# A minibinder against Krad_4062, one substitution at a time

Our starting design is a 65-residue helical minibinder, set against the bacterial UPF0303 protein Krad_4062. Everything described here, structures and outcomes alike, comes from computer modeling and may not reflect real binding.

The target sequence: MDTDDLLARLTAEEADLVLDRFDEDDAWRLGSLLVQRARSRDLAVAVAIRRNGQRLFHAALPGSVADHDAWLQRKMNVVDRFGHASYLVGTRARRGGGEFDVDARVDPREFAAHGGAFPLRVRGVGVVGAVAVSGLPEADDHALVVEVLAEFLRG

The starting design: SKKEEEAERLLRIAKQIREIDLSEEDVAIFFKKAMANKDISEEWKAKFKEQYEKFLAKQEEKKKN

Predicted complex (target, then binder):
């Protein structure tokens, strides 16, 4: 997939996957669905949901490691700071030929613009948090989050 | 039809794009790809173009404020 095709898809996802609300019960339901899906595929991942600085969900599945926790936070920090999926932010930076952390003047120990964190955007409010997966290649981390969020929004 | 369902989905997304804070560059790339889609009729593409024009008008209004 060329970069412009990827950016178009990522843009469409952010416009399509918008919530009407996101409370603690929603976080439990979304997080539980994410864990259920990852377990059914034997994925060695960690998952997290954060809203307005508060941890609402965190689970580490068999085979995940402590470094995955650091990746979750660094990817979610991109969403909190820049208001978009970490995959979109990273893809835009690579399209421009630059390095994200240099161009955005951020500490790479605290930020990682790689796929796997997606904004929790509430209609009429804006971005209130992030949902994230760590442990797979960046495109796969991102795809799992988007797939599950789309399913969550259907029912 | 599957082509009609995809066009309807793209129009819904096009309308939602105006309601969230996406960059002009990202939105332009989305619409460029939508307008290039050979499976979408010119009637549907006219609807996409209308949404893009509304987005641009809204962005211009934001720059004045």
């Amino acid at each position: 997939m060329d970069t412009d095709d990827l950016l178009a898809r990522l843009t469409a996802e952010e416009a399509d996957l918008v919530l009407d609300r996101f409370d603690e019960d929603d976080a439990w339901r979304l997080g539980s669905l994410l864990v259920q899906r990852a377990r059914s595929r034997d994925l060695a991942v960690a998952v997290a949901i954060r809203r307005n600085g508060q941890r609402l969900f965190h689970a580490a599945l068999p085979g995940s490691v402590a470094d995955h926790d650091a990746w979750l936070q660094r990817k979610m920090n991109v969403v909190d700071r820049f208001g978009h999926a970490s995959y979109l932010v990273g893809t835009r930076a690579r399209r421009g030929g630059g390095e994200f952390d240099v161009d955005a003047r951020v500490d790479p120990r605290e930020f990682a613009a790689h796929g796997g964190a997606f904004p929790l955007r509430v209609r009429g409010v804006g971005v209130v948090g992030a949902v994230a997966v760590s442990g797979l290649p960046e495109a796969d981390d991102h795809a799992l989050v988007v797939e599950v969020l789309a399913e969550f929004l259907r029912g | 039809s599957k082509k009609e369902e995809e066009a309807e989905r793209l129009l819904r997304i096009a309308k939602q794009i105006r309601e969230i804070d996406l960059s002009e560059e990202d939105v332009a790339i989305f619409f460029k790809k939508a307008m290039a889609n050979k499976d979408i009729s010119e009637e549907w593409k006219a609807k996409f173009k209308e949404q893009y024009e509304k987005f641009l008008a809204k962005q211009e209004e934001k720059k004045k404020n």

The binder meets the target with two helices and the loop between them. On helix 1, R12 forms a salt bridge with target D16, while I13 and Q16 rest on the stretch of target helix from A12 to D16. In the loop, I20 lies against target A15 and R121, and D21 makes a backbone hydrogen bond to target H84.

On helix 2, E25 and D26 pair with target R95 and R92 respectively. I29 sits against target D4, L7 and R95, F30 covers target A12, and K33 lies over target D4, D5 and A8, pairing with D5.

Each trial makes a substitution in the current lead, which at the outset is this design.

## Around the rim

With E25D, the predicted association of this binder with the target seems to hold. Glutamate near the start of helix 2 reaches target R95; aspartate, one carbon shorter, finds no lasting partner. That salt bridge appears to contribute little here, and we keep E25.

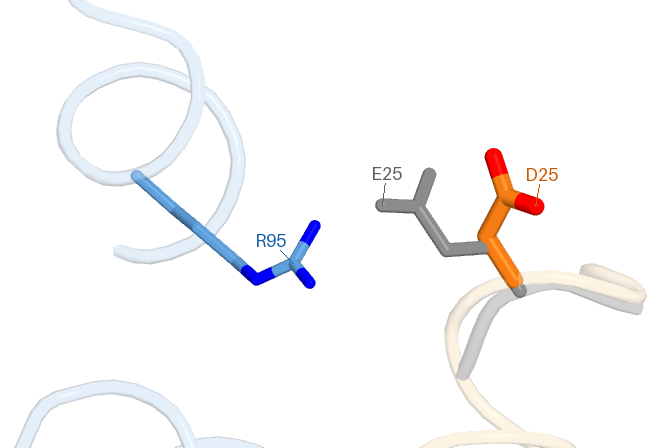
E25D near target R95, with the old side chain in gray, the new one in orange and target residues in blue. In every panel, a dashed line is a polar contact in that particular model; the description keeps to bonds found in a majority of the models.

In simulations of the complex, the I13V variant binds about as favorably as the current lead. Valine rests on target A12 and D16 just as isoleucine does, so this helix 1 position seems able to spare a carbon. I13 stays.

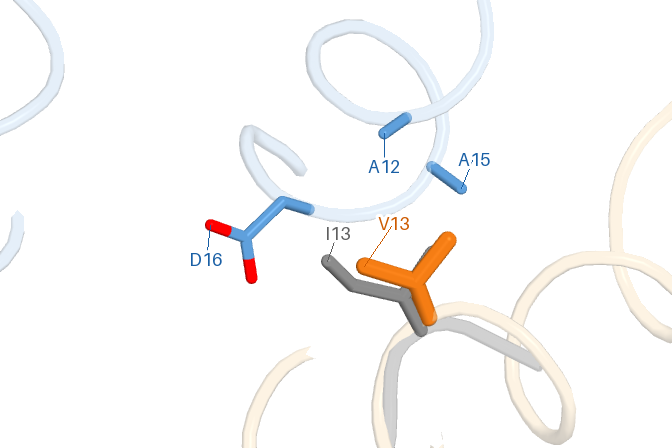
I13V beside target A12, A15 and D16.

Now S23E, which is predicted to help binding a great deal. The loop serine only grazes target R92, and the glutamate only grazes R92 and H84, so direct contacts do not explain a gain this large. One possibility is that a negative charge suits the neighborhood of the target's arginines even without a fixed salt bridge. S23E becomes the current lead.

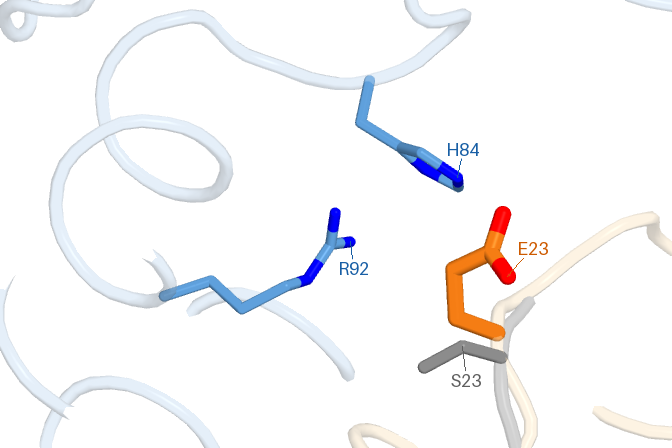
S23E with target H84 and R92.

Q16R is, by the model, probably indistinguishable from the current lead. Arginine on helix 1 keeps the glutamine's contact with target A15, and adds a salt bridge to target D16 and a hydrogen bond to its backbone. Exposed polar contacts often do little more than repay the cost of displacing water, which may be the case here. We keep Q16.

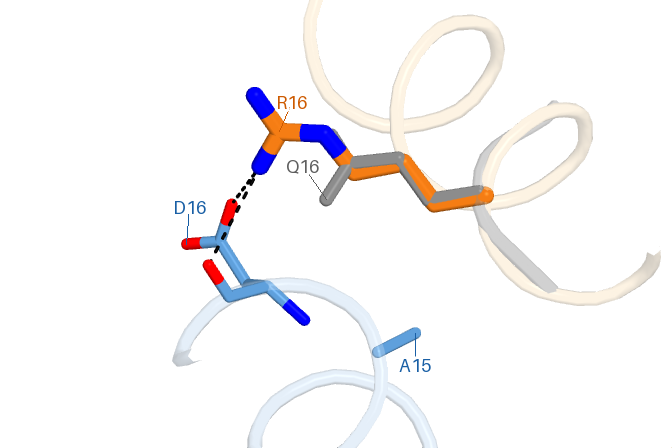
Q16R next to target A15 and D16.

## Helix 2 and the target's N-terminal helix

K32I, when placed in the current lead, shifts predicted binding unfavorably. The lysine brushes target D4, whereas isoleucine has no settled contact, and binder I29 also loses its hold on target L7. A long, positive side chain plausibly suits this acidic edge better than a branched hydrocarbon. K32 remains.

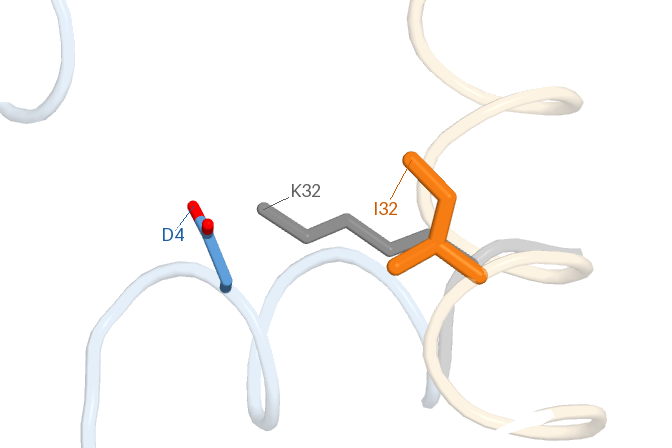
K32I near target D4.

When D26E is modeled, the complex is destabilized. Aspartate both pairs with target R92 and rests on target T11; glutamate keeps only the salt bridge. Elsewhere, binder I29 comes away from target L7 and R95, and binder K33 loses a pairing with target D2.

There are new contacts too: binder R9 with target D16, I13 with target A15, and I20 with target E14. The longer side chain seems to shift the binder toward its helix 1 side at the expense of helix 2, so we keep D26.

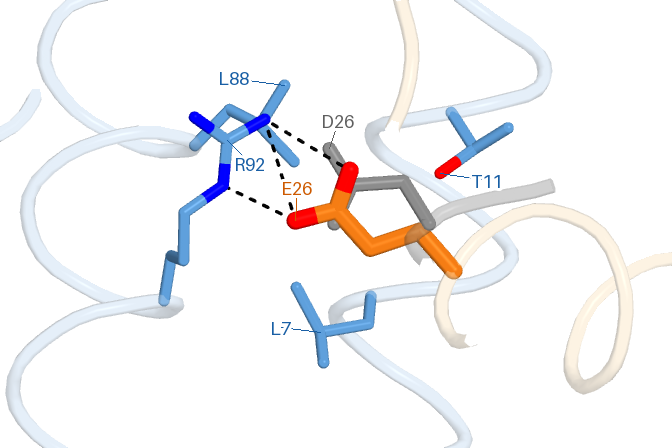
D26E among target L7, T11, L88 and R92.

With F30N, the predicted association deteriorates sharply. The phenylalanine ring covers target A12, but with asparagine the model cannot place the binder reliably, so there are no new contacts to read. A small polar amide is presumably a poor replacement for a broad nonpolar surface over an alanine. F30 stays.

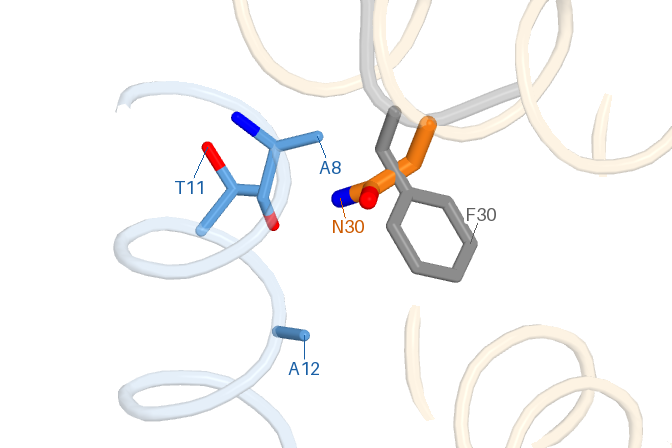
F30N with target A8, T11 and A12.

## Both flanks of the target helix

In simulations, the R12K variant binds about as well as the current lead. Arginine on helix 1 forms a salt bridge with target D16, which lysine only just reaches. The charge is preserved and the close pairing appears optional. We keep R12.

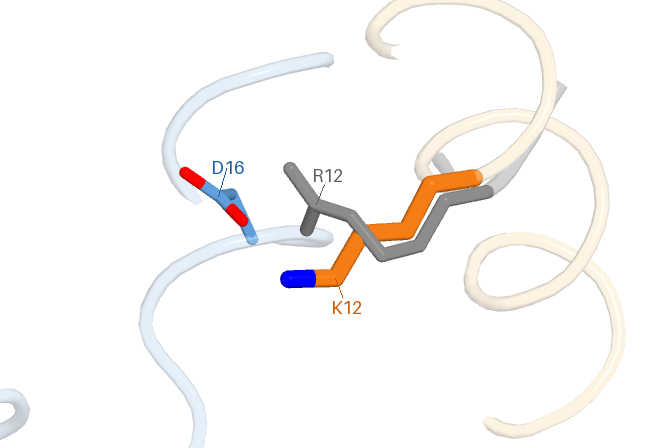
R12K beside target D16.

Next is K33V, which is predicted to help binding. On helix 2, the lysine pairs with target D2 and D5 and lies across D4, D5 and A8. Valine gives up the salt bridges but still rests on D4 and A8, and neighboring binder K32 now pairs with target D4.

A compact nonpolar group may fit against A8 better than a flexible charged one, with K32 taking over the job of meeting the acid. K33V joins S23E in the current lead.

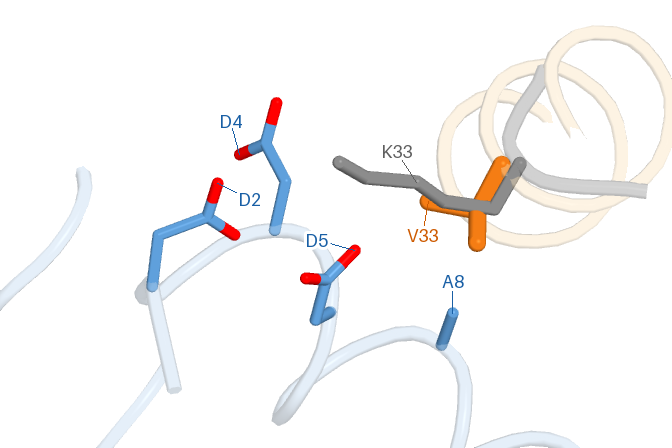
K33V with target D2, D4, D5 and A8.

For A34L, the modeled complex is probably no tighter or looser than the current lead. Neither alanine nor leucine engages the target from this helix 2 position. Binder F30 picks up a contact with target A8, to no evident benefit, and A34 stays.

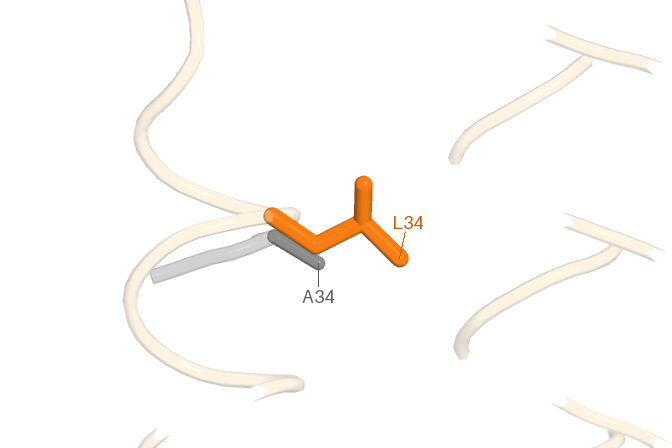
A34L, with no target residue close enough to be drawn.

I17D, when placed in the current lead, shifts predicted binding strongly for the worse. This helix 1 isoleucine only skims target A15, yet with aspartate no trustworthy arrangement of the complex emerges. So slight a contact hardly explains the loss. The isoleucine may support the binder's own core, or a charge may be costly this near the nonpolar contact surface. We keep I17.

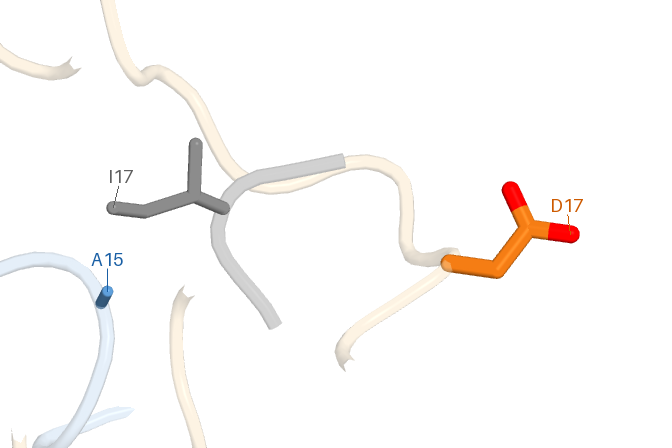
I17D near target A15, with the variant laid onto the earlier design's pose.

## The loop beside R121

When D21N is modeled, the complex is essentially unaffected. In the current lead, the loop aspartate forms a salt bridge with target R121. Neutral asparagine loses it and merely brushes target H84, while binder Q16 gains a hydrogen bond to the backbone of target A15. D21 stays.

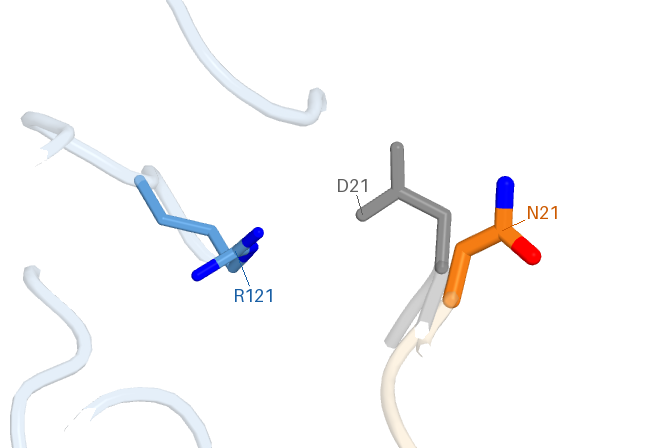
D21N beside target R121.

With D21T, the predicted association seems to hold as well. Threonine also gives up the salt bridge, making only glancing contact with target H84 and R121. Taken together, these trials suggest that position 21 does not need its charge, though neither gives us a reason to replace it.

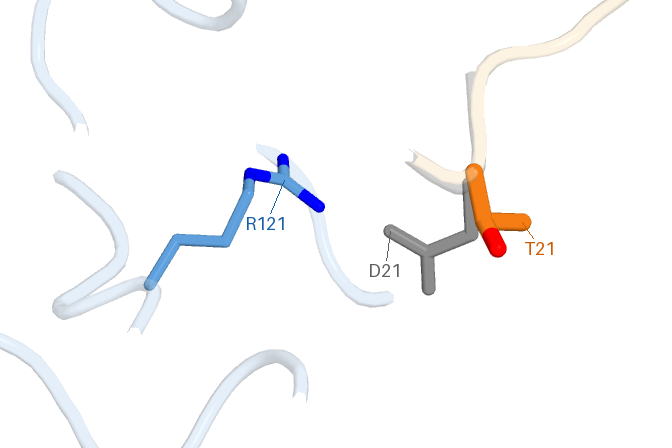
D21T beside target R121.

## The patch around A12 and D16

In simulations, the I13W variant binds far less favorably than the current lead. Tryptophan rests on target A12 and D16, as isoleucine does, and even adds a hydrogen bond to D16, so the contacts alone do not account for the result. Since valine is tolerated here, the likely problem is bulk: a large, rigid ring may keep the helices from seating closely. We keep I13.

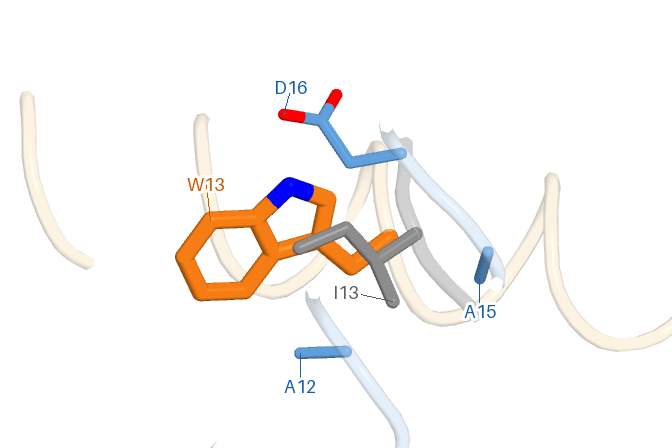
I13W against target A12, A15 and D16.

Then F30V, which is predicted to hurt binding badly. Valine leaves target A12 and touches A8 and T11 instead. Binder I20 gains a contact with target V18 and binder D26 one with target T11, while binder Q16 loses target A15.

Unlike asparagine, valine is nonpolar, yet both are predicted to cost heavily. Position 30 therefore seems to need the size and reach of the ring, and F30 stays.

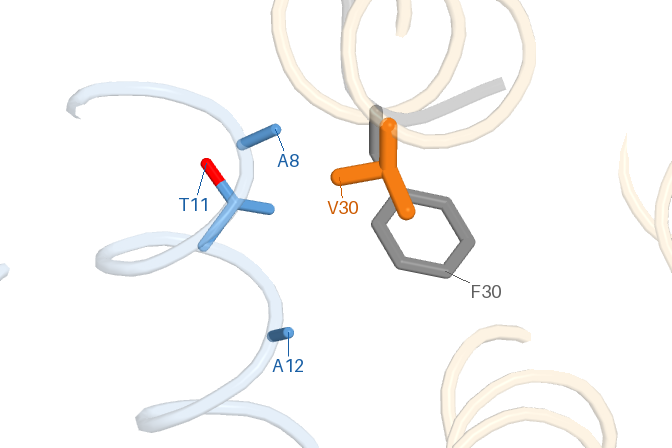
F30V with target A8, T11 and A12.

R12N is expected to be about level with the current lead. Asparagine removes both the positive charge and the salt bridge to target D16, and makes no lasting contact of its own. Along with R12K, this suggests that the interface depends little on position 12. We retain the arginine.

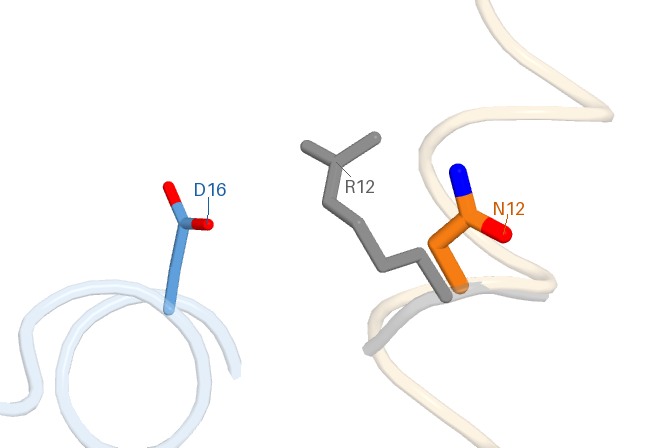
R12N near target D16.

## The loop near H84, and helix 1

E23A, when placed in the current lead, shifts predicted binding unfavorably. Alanine grazes target H84 and R92 much as glutamate does, but binder E25 loses its salt bridge to target R95.

That bridge looked dispensable in E25D, so its loss is probably not the whole explanation. Serine and alanine both fare worse than glutamate at 23, which is consistent with a benefit from its charge or length. E23 stays.

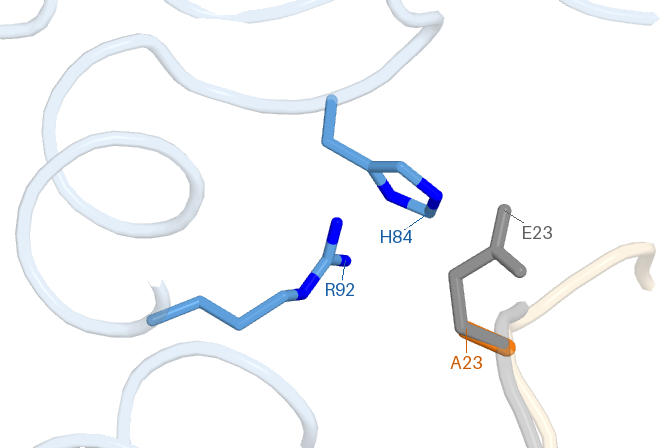
E23A with target H84 and R92.

When L22F is modeled, the complex is stabilized. The loop leucine only skims target T11, E14, A15, H84 and R121, whereas phenylalanine settles firmly against T11, E14 and H84. Around it, binder I17 now rests on target T11, binder D21 makes its backbone hydrogen bond to target H84, and binder E23 lies against target R92.

The ring appears to fill a space that leucine occupies loosely, seating the whole loop better. L22F is carried into the current lead.

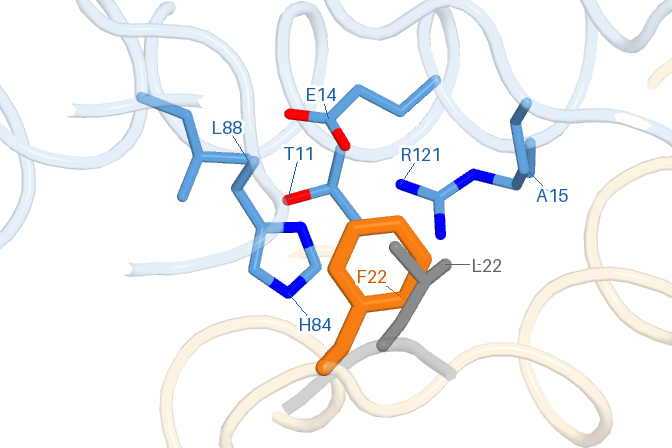
L22F among target T11, E14, A15, H84, L88 and R121.

With Q16R, now in this new background, the predicted association again seems to hold. Arginine keeps the contact with target A15 and adds a salt bridge and a backbone hydrogen bond with target D16. However, binder R12 loses its own bridge to D16, and the new arginine comes close to the positive charge of target R123. Gains and costs may simply cancel, and we keep Q16.

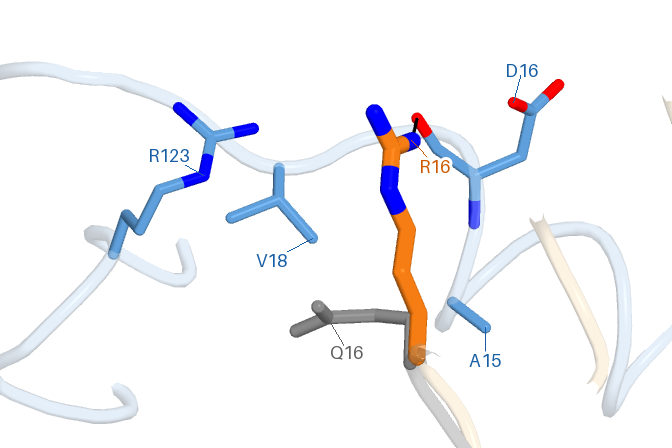
Q16R with target A15, D16, V18 and R123.

## What the target asks of a binder

The best design overall is L22F+S23E+K33V. It is predicted to bind far better than the starting design, and its interface is modeled with confidence.

Its sequence: SKKEEEAERLLRIAKQIREIDFEEEDVAIFFKVAMANKDISEEWKAKFKEQYEKFLAKQEEKKKN

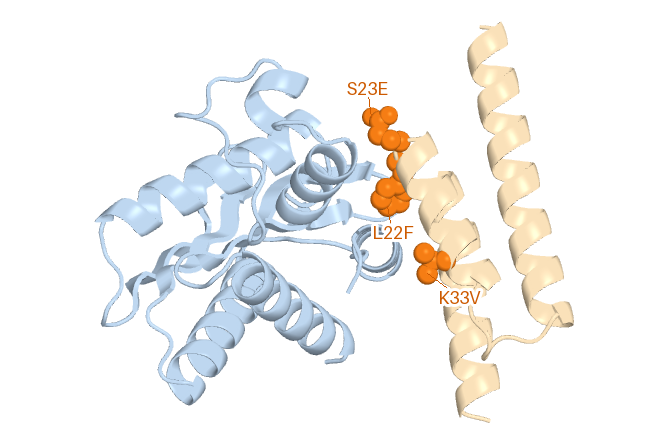
The whole final complex, with the target in pale blue, the binder in pale orange and the side chains that differ from the start as orange spheres.

The predictions favor well-fitted nonpolar side chains along the target's N-terminal helix. On the binder, that means phenylalanine at 30 over target A12, phenylalanine at 22 against target T11, E14 and H84, and valine at 33 on target D4 and A8. Position 13 suits isoleucine or valine, and position 17 does far better with isoleucine than with an acid. Binder I20 and I29 complete this surface, although neither is varied in these trials.

Charge is favored in particular places: glutamate at 23 and the shorter aspartate at 26, both near target R92, and lysine at 32 beside target D4. Binder positions 12, 16, 21, 25 and 34 tolerate the substitutions tried, and making or breaking a salt bridge at the rim often changes little.

The predictions argue against shrinking F30, putting tryptophan at 13 or aspartate at 17, lengthening D26, trimming E23, or replacing K32 with a branched nonpolar side chain. Above all, they favor side chains sized to fit the target helix, with acidic residues facing R92.